Refining a minibinder against a DUF47 family protein

The target is a DUF47 family protein from Nitrospirota: MFSQVKKDLEQGVEKLKWFSSLLSERVRIELEVFKLLYKSEEMKKQKDDLLKSIGEEVYEHRGQNRNIYARSEIIAAIKEIEKLEPEIKESLEKASAISKIIS

The starting design is a minibinder of 76 residues: NEEEEEEGEKLLKAFVLFIQFFLSFIRNKGLKKQLQDMIKDGDGDEELKKKIKHDIFKGMKEMLKIAEEMKEILAQ

Modelled complex:
Amino acid sequence: MFSQVKKDLEQGVEKLKWFSSLLSERVRIELEVFKLLYKSEEMKKQKDDLLKSIGEEVYEHRGQNRNIYARSEIIAAIKEIEKLEPEIKESLEKASAISKIIS
Amino acid sequence: NEEEEEEGEKLLKAFVLFIQFFLSFIRNKGLKKQLQDMIKDGDGDEELKKKIKHDIFKGMKEMLKIAEEMKEILAQ
Repeated sequence: MFSQVKKDLEQGVEKLKWFSSLLSERVRIELEVFKLLYKSEEMKKQKDDLLKSIGEEVYEHRGQNRNIYARSEIIAAIKEIEKLEPEIKESLEKASAISKIIS
Repeated sequence: NEEEEEEGEKLLKAFVLFIQFFLSFIRNKGLKKQLQDMIKDGDGDEELKKKIKHDIFKGMKEMLKIAEEMKEILAQ
């Protein structure tokens, strides 16, 4: 009689241990997805700021310099945008891939 | 019986932690929905979005801490 109660309690503890491990793993995966989405949003904001900087430069020099692609400020901003775009895509693709595994 | 009391106490403590986890999960779900709605509506307050993102991170870290505490209690 007492041995059965002990066995039932031990089984309950073991099932809760398994369940708590599932919860921990699920939260870790969801946190990783959220980090990737947050990183992509930060890089999108950086890209938007660079695009705004290009537009401000073009407007400020309207009618003075017809070869805007020769300006060092515009060349640098374009290179940074070209670097950011694949990183944004990669972060979003990683987040999507992880989300499909947990769905 | 001392063994049965110890196992019962572990189960009770784990259940309390599960309730705390569930409450944190519900709050975090609400924050995620609020953020999604702000993004869908477009030009939201950027400072508020940043605060909500921070609160989501904090809530997920809290949920992880609670789940790890459940594991620790049950492992003895």

The site is a helical surface where the target's hydrophobic Leu9, Val13, Leu16, Phe19, Leu23, Val27, Leu31 and Phe34 form a long stripe, bordered by charged residues such as Lys6, Arg28 and Glu30. The binder lays two helices along it. Every structure here, and every gain, loss or lack of effect, is a computational estimate rather than a measurement. Each candidate is made from and compared with the template, the best design so far.

The first candidate is Lys32→Arg/Lys71→Tyr/Leu74→Pro. Binder Lys32 forms a salt bridge with target Glu30, Lys71 lies against target Ser20 and Ser21, and Leu74 covers target Val13, Leu16 and Lys17. The combination is computed to be strongly unfavorable. The binder cannot be placed reliably, so its new contacts are unknown. Proline may disturb the end of the second helix, but its effect is not isolated.

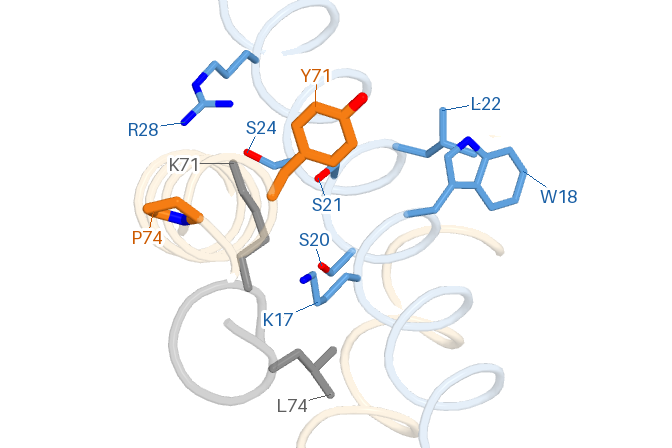
Lys71→Tyr/Leu74→Pro is overlaid on the template's pose near target Lys17, Ser20, Ser21 and Arg28, with old side chains gray, new ones orange and target residues blue. The close-ups each come from a single predicted structure, whose polar contacts are dashed; only those that persist from model to model count as bonds in the text.

Phe57→Met/Met63→Leu/Met70→Ala alters the second helix. Phe57 rests on target Leu31, Phe34, Lys35 and Tyr38, while Met63 meets target Val27 and Met70 meets target Ser20. This set is predicted to be very harmful, and again no dependable arrangement emerges. Losing an aromatic ring while shortening other side chains may remove too much packing surface.

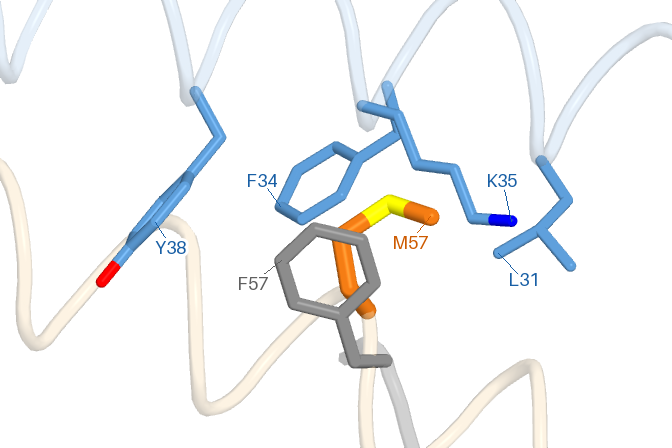
Phe57→Met is overlaid on the template's pose beside target Leu31, Phe34, Lys35 and Tyr38.

Leu64→Lys replaces a leucine lying against target Ser24 and Arg28. It is computed to be strongly favorable, and this candidate becomes the template. The lysine itself only grazes target Val27. Elsewhere, binder Phe21 gains contact with target Arg26, and Phe25 with target Arg26 and Glu30, while Phe57 leaves target Leu31, Lys35 and Tyr38. The benefit may come from a closer fit of the first helix, since the lysine's own contacts do not explain it.

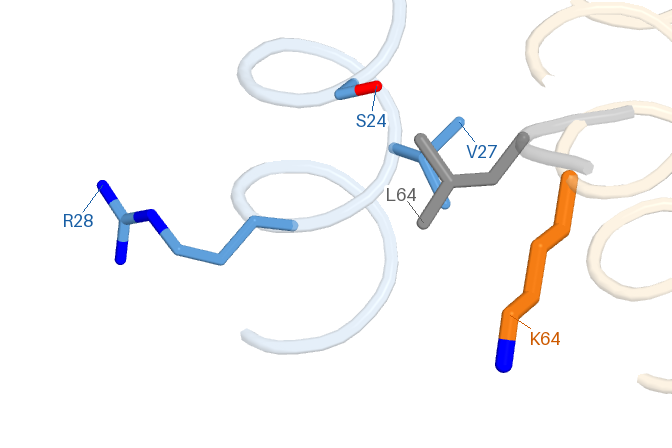
Leu64→Lys is shown with target Ser24, Val27 and Arg28.

Next comes Glu4→Ile/Glu7→Asn/Ala75→Ser. Glu4 brushes target Phe2, Lys6 and Leu9, Glu7 just reaches target Val13, and Ala75 has no lasting contact with the target. The effect is computed to be neutral, so the template stays. Ile4 now packs against the residues that glutamate only brushed, and Asn7 against target Leu9 and Val13. Added contact evidently need not improve a design.

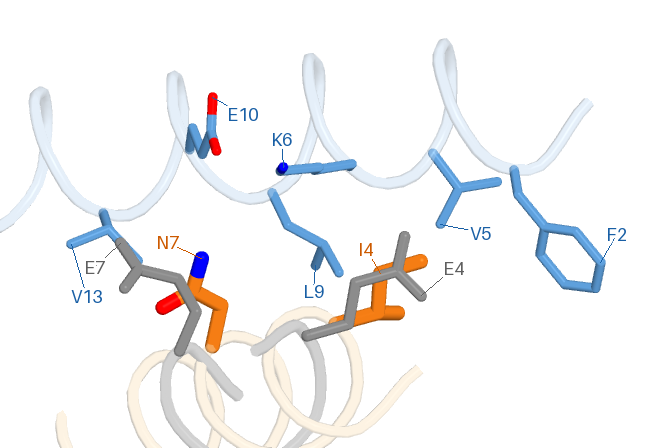
Glu4→Ile/Glu7→Asn appears with target Phe2, Lys6, Leu9 and Val13.

Ala75→Ser alone changes that uninvolved alanine near the binder's C-terminus. It is predicted to be harmless, with no gain. Serine finds no steady partner on the target either.

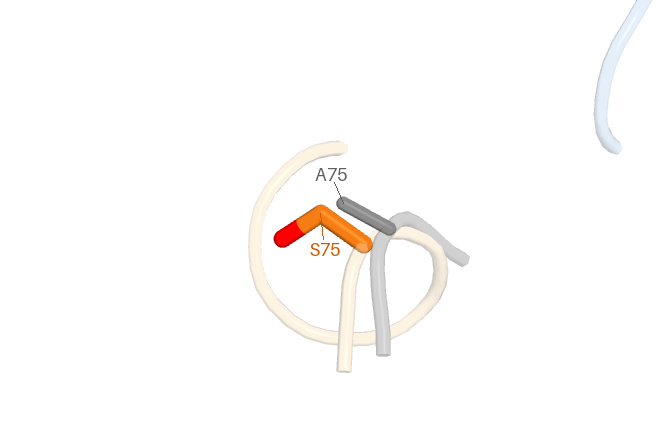
Ala75→Ser is shown with no target residue close enough to draw.

Lys53→Ala shortens a side chain that lies along target Phe34, Tyr38 and Glu41, pairs with the charge of Glu41, and sits near the like charge of target Lys45. The replacement is computed to be unfavorable. Ala53 keeps only target Tyr38, and the binder shifts. Its Leu35 gains target Phe34 and Tyr38, but Phe21 and Phe25 lose the contacts that arrived with Lys64. In this template, Lys53 probably helps hold the binder in position.

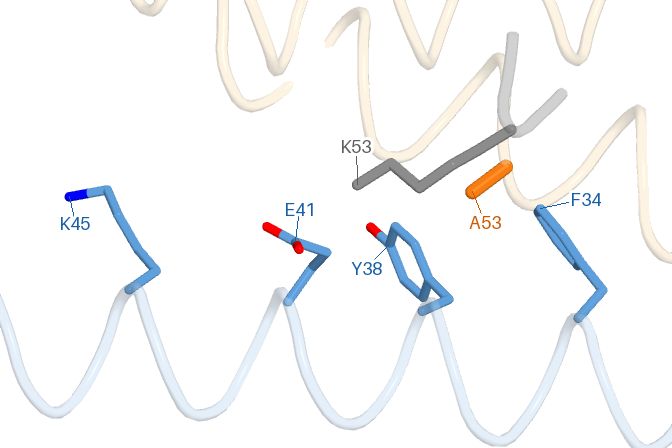
Lys53→Ala is shown among target Phe34, Tyr38, Glu41 and Lys45.

In Glu4→Trp/Ala14→Asn/Leu35→Ile, the original Glu4 lightly touches target Phe2, Lys6 and Leu9, Ala14 skims target Leu16, and Leu35 sits against target Leu37. The candidate is predicted to be very harmful. With no trustworthy placement, contacts cannot explain why. Asparagine and isoleucine favor helices less than the residues they replace, which could contribute, as could the bulk of tryptophan.

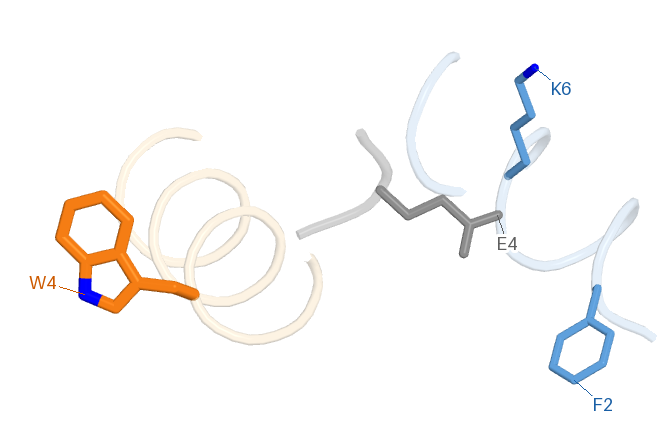
Glu4→Trp is overlaid on the template's pose near target Phe2 and Lys6.

Glu7→Asn by itself removes a charge from a residue in faint contact with target Val13. It is computed to be neutral. Asn7 has no persistent target contact and binder Met70 loses target Leu16, suggesting that neither interaction matters much here.

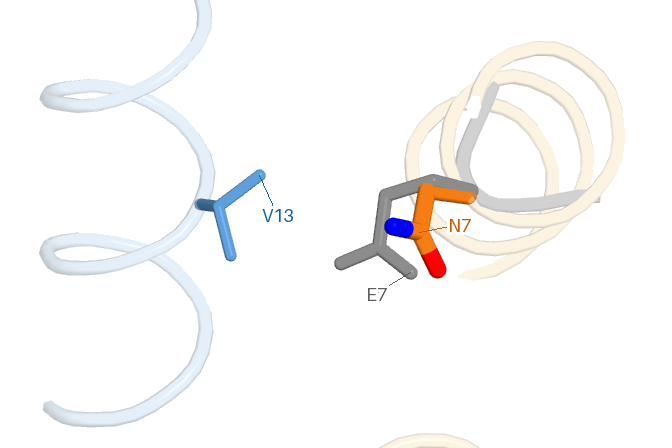
Glu7→Asn is drawn beside target Val13.

Lys32→Leu/Lys53→Ala/Met60→Phe involves both helices. Lys32 makes a salt bridge and a backbone hydrogen bond to target Glu30 and leans on target Phe34 and Leu37. Lys53 bridges to target Glu41 and touches target Phe34 and Tyr38, while Met60 covers target Val27, Glu30 and Leu31. The set is predicted to be helpful, and all three replacements join Lys64 in the template.

Leu32 now packs against target Glu30, Val33 and Phe34. Ala53 also meets target Phe34, and Phe60 adds that ring to the partners methionine had. Binder Phe18 gains target Leu16 and Ser20, and Phe22 gains target Leu23, although some contacts elsewhere lapse. A more hydrophobic enclosure for target Phe34 plausibly outweighs the lost salt bridges, which often contribute little when exposed to water. No single replacement can take the credit. Lys53→Ala is unfavorable alone, so its companions either offset that cost or change what the position needs.

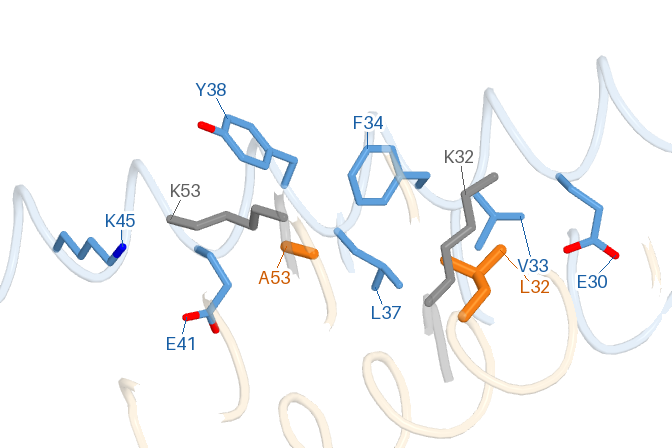
Lys32→Leu/Lys53→Ala is shown with target Glu30, Val33, Phe34, Leu37, Tyr38 and Glu41.

Leu11→Met/Lys49→Arg/Leu74→Trp follows. Leu11 sits on target Gly12 and Val13, Lys49 forms a salt bridge with target Glu41, and Leu74 touches target Lys17. The result is computed to be neutral, leaving the template unchanged. Met11 additionally reaches target Leu9 and Leu16, Trp74 adds target Leu16 and Ser20, and Arg49 preserves the bridge. The wider coverage brings no net benefit, for reasons the contacts do not reveal.

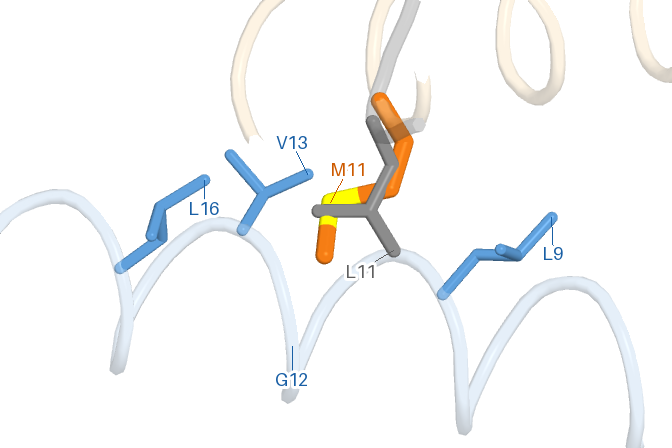
Leu11→Met appears with target Leu9, Gly12, Val13 and Leu16.

Glu7→Asn returns on the present template, where the glutamate just grazes target Leu9. It is predicted to be harmless but is not kept. Asparagine makes the same marginal contact, so the charge seems dispensable.

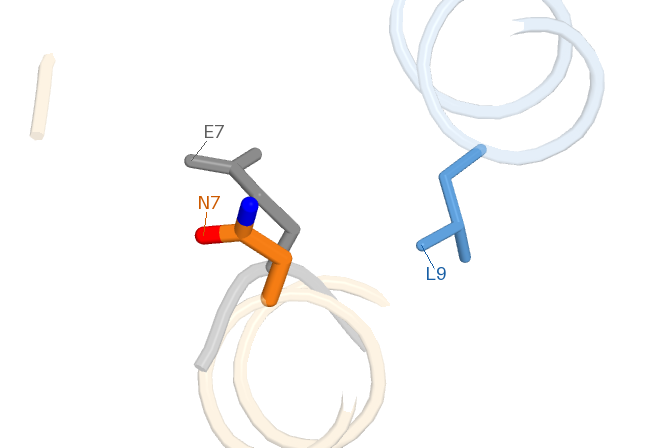
Glu7→Asn is drawn beside target Leu9.

Lys65→Arg exchanges positive side chains at a position with no regular target partner. The exchange is computed to be neutral, probably because arginine also stays clear of the interface.

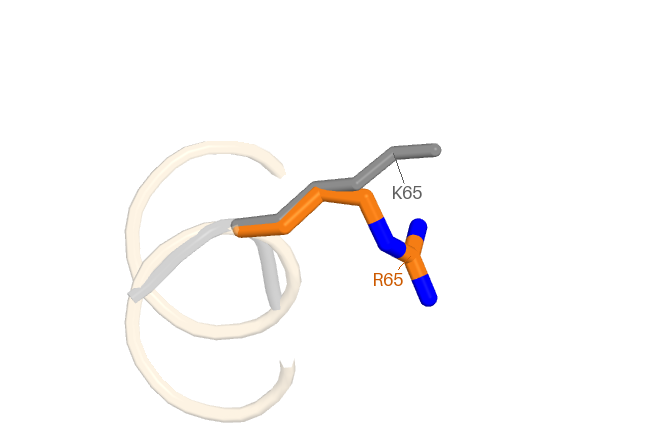
Lys65→Arg is shown with no target residue in drawing range.

Glu68→Asp shortens a residue that bonded to target Ser24 and Arg28 in the starting design but has no stable contact in this template. It is predicted to be inconsequential, and aspartate is equally unengaged. A residue's role has to be read from the current template.

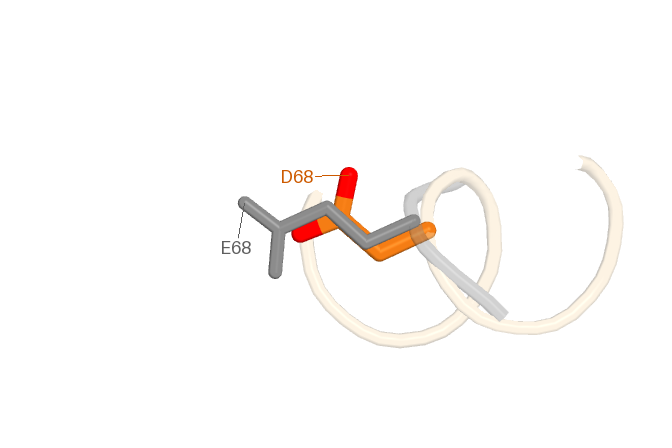
Glu68→Asp appears without any nearby target residue.

Glu4→Arg/Phe21→Pro/Phe57→Leu replaces residues that rest, respectively, on target Phe2 and Val5, target Leu23 and Val27, and target Phe34. It is computed to be strongly unfavorable. Arg4 retains target Val5 and Leu57 retains target Phe34, but Pro21 hardly reaches target Leu23, which neighboring binder Phe22 loses. Proline is a likely culprit, as it removes both a ring and a helical backbone hydrogen bond, though the other replacements may share the blame.

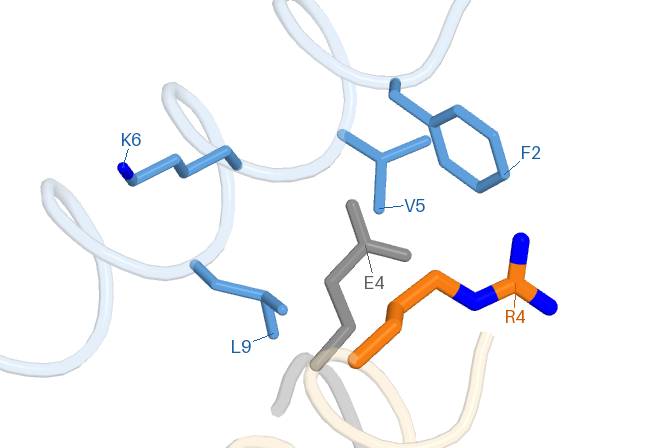
Glu4→Arg is shown with target Phe2, Val5, Lys6 and Leu9.

Ala75→Ser is tried on this template too, with the alanine still outside the interface. It is again computed to be neutral. Serine remains unengaged, and binder Lys49 loses its packing against target Glu41 at no apparent cost.

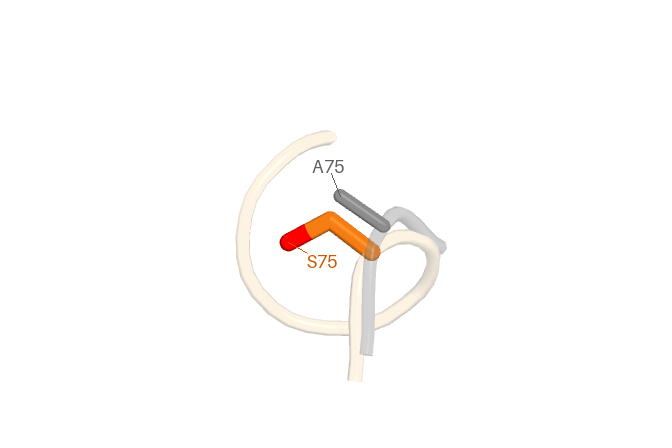
Ala75→Ser is drawn with no target residue nearby.

In Phe21→Trp/Lys49→Arg/Leu74→His, the original Phe21 lies on target Leu23 and Val27, Lys49 pairs with target Glu41, and Leu74 meets target Lys17. The candidate is predicted to be very harmful. Trp21 and Arg49 keep those partners, while His74 only skims target Val13. Binder Phe18 loses target Ser20, and Phe25 loses target Leu23. Since Arg49 also occurs in a neutral candidate, suspicion falls on the larger ring at 21, which may displace its neighbors, or the more polar histidine at 74.

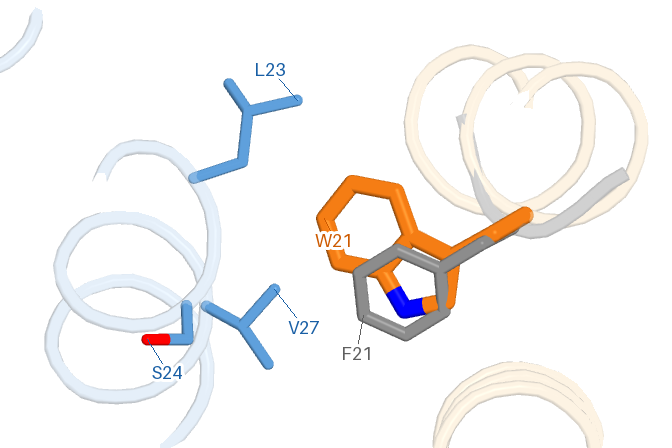
Phe21→Trp is shown with target Leu23, Ser24 and Val27.

The best design overall carries Lys32→Leu/Lys53→Ala/Met60→Phe/Leu64→Lys. It is computed to be far more favorable than the start, with a confidently predicted interface: NEEEEEEGEKLLKAFVLFIQFFLSFIRNKGLLKQLQDMIKDGDGDEELKKKIAHDIFKGFKEMKKIAEEMKEILAQ

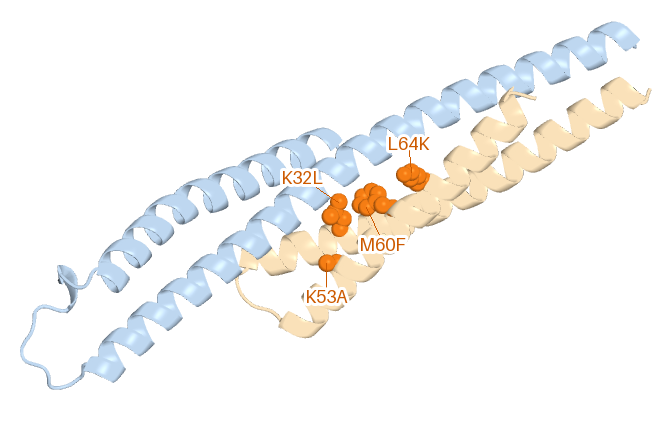
The whole complex shows the target in pale blue and the binder in pale orange, with orange spheres for side chains that differ from the start.

Against this target, the predictions favor a continuous hydrophobic face with an aromatic center. Binder Phe18, Phe21, Phe22 and Phe25 gather around target Leu23, while binder Leu32, Leu35, Ala53, Ile56, Phe57 and Phe60 surround target Phe34. Leucine at 32, alanine at 53 and phenylalanine at 60 are supported as a set, and lysine is strongly preferred to leucine at 64. Toward the ends of the site, binder Glu3 and Lys49 pair with target Lys6 and Glu41, though the worth of these bridges is not tested separately.

The modest replacements tried at binder positions 7, 65, 68 and 75 make little predicted difference, and extra packing at 4, 11 and 74 shows no gain in the combinations tried. The predictions argue against trimming Lys53 alone. Less certainly, because these changes come in groups, they also disfavor proline in either helix, replacing Phe21 or Phe57, and histidine at 74.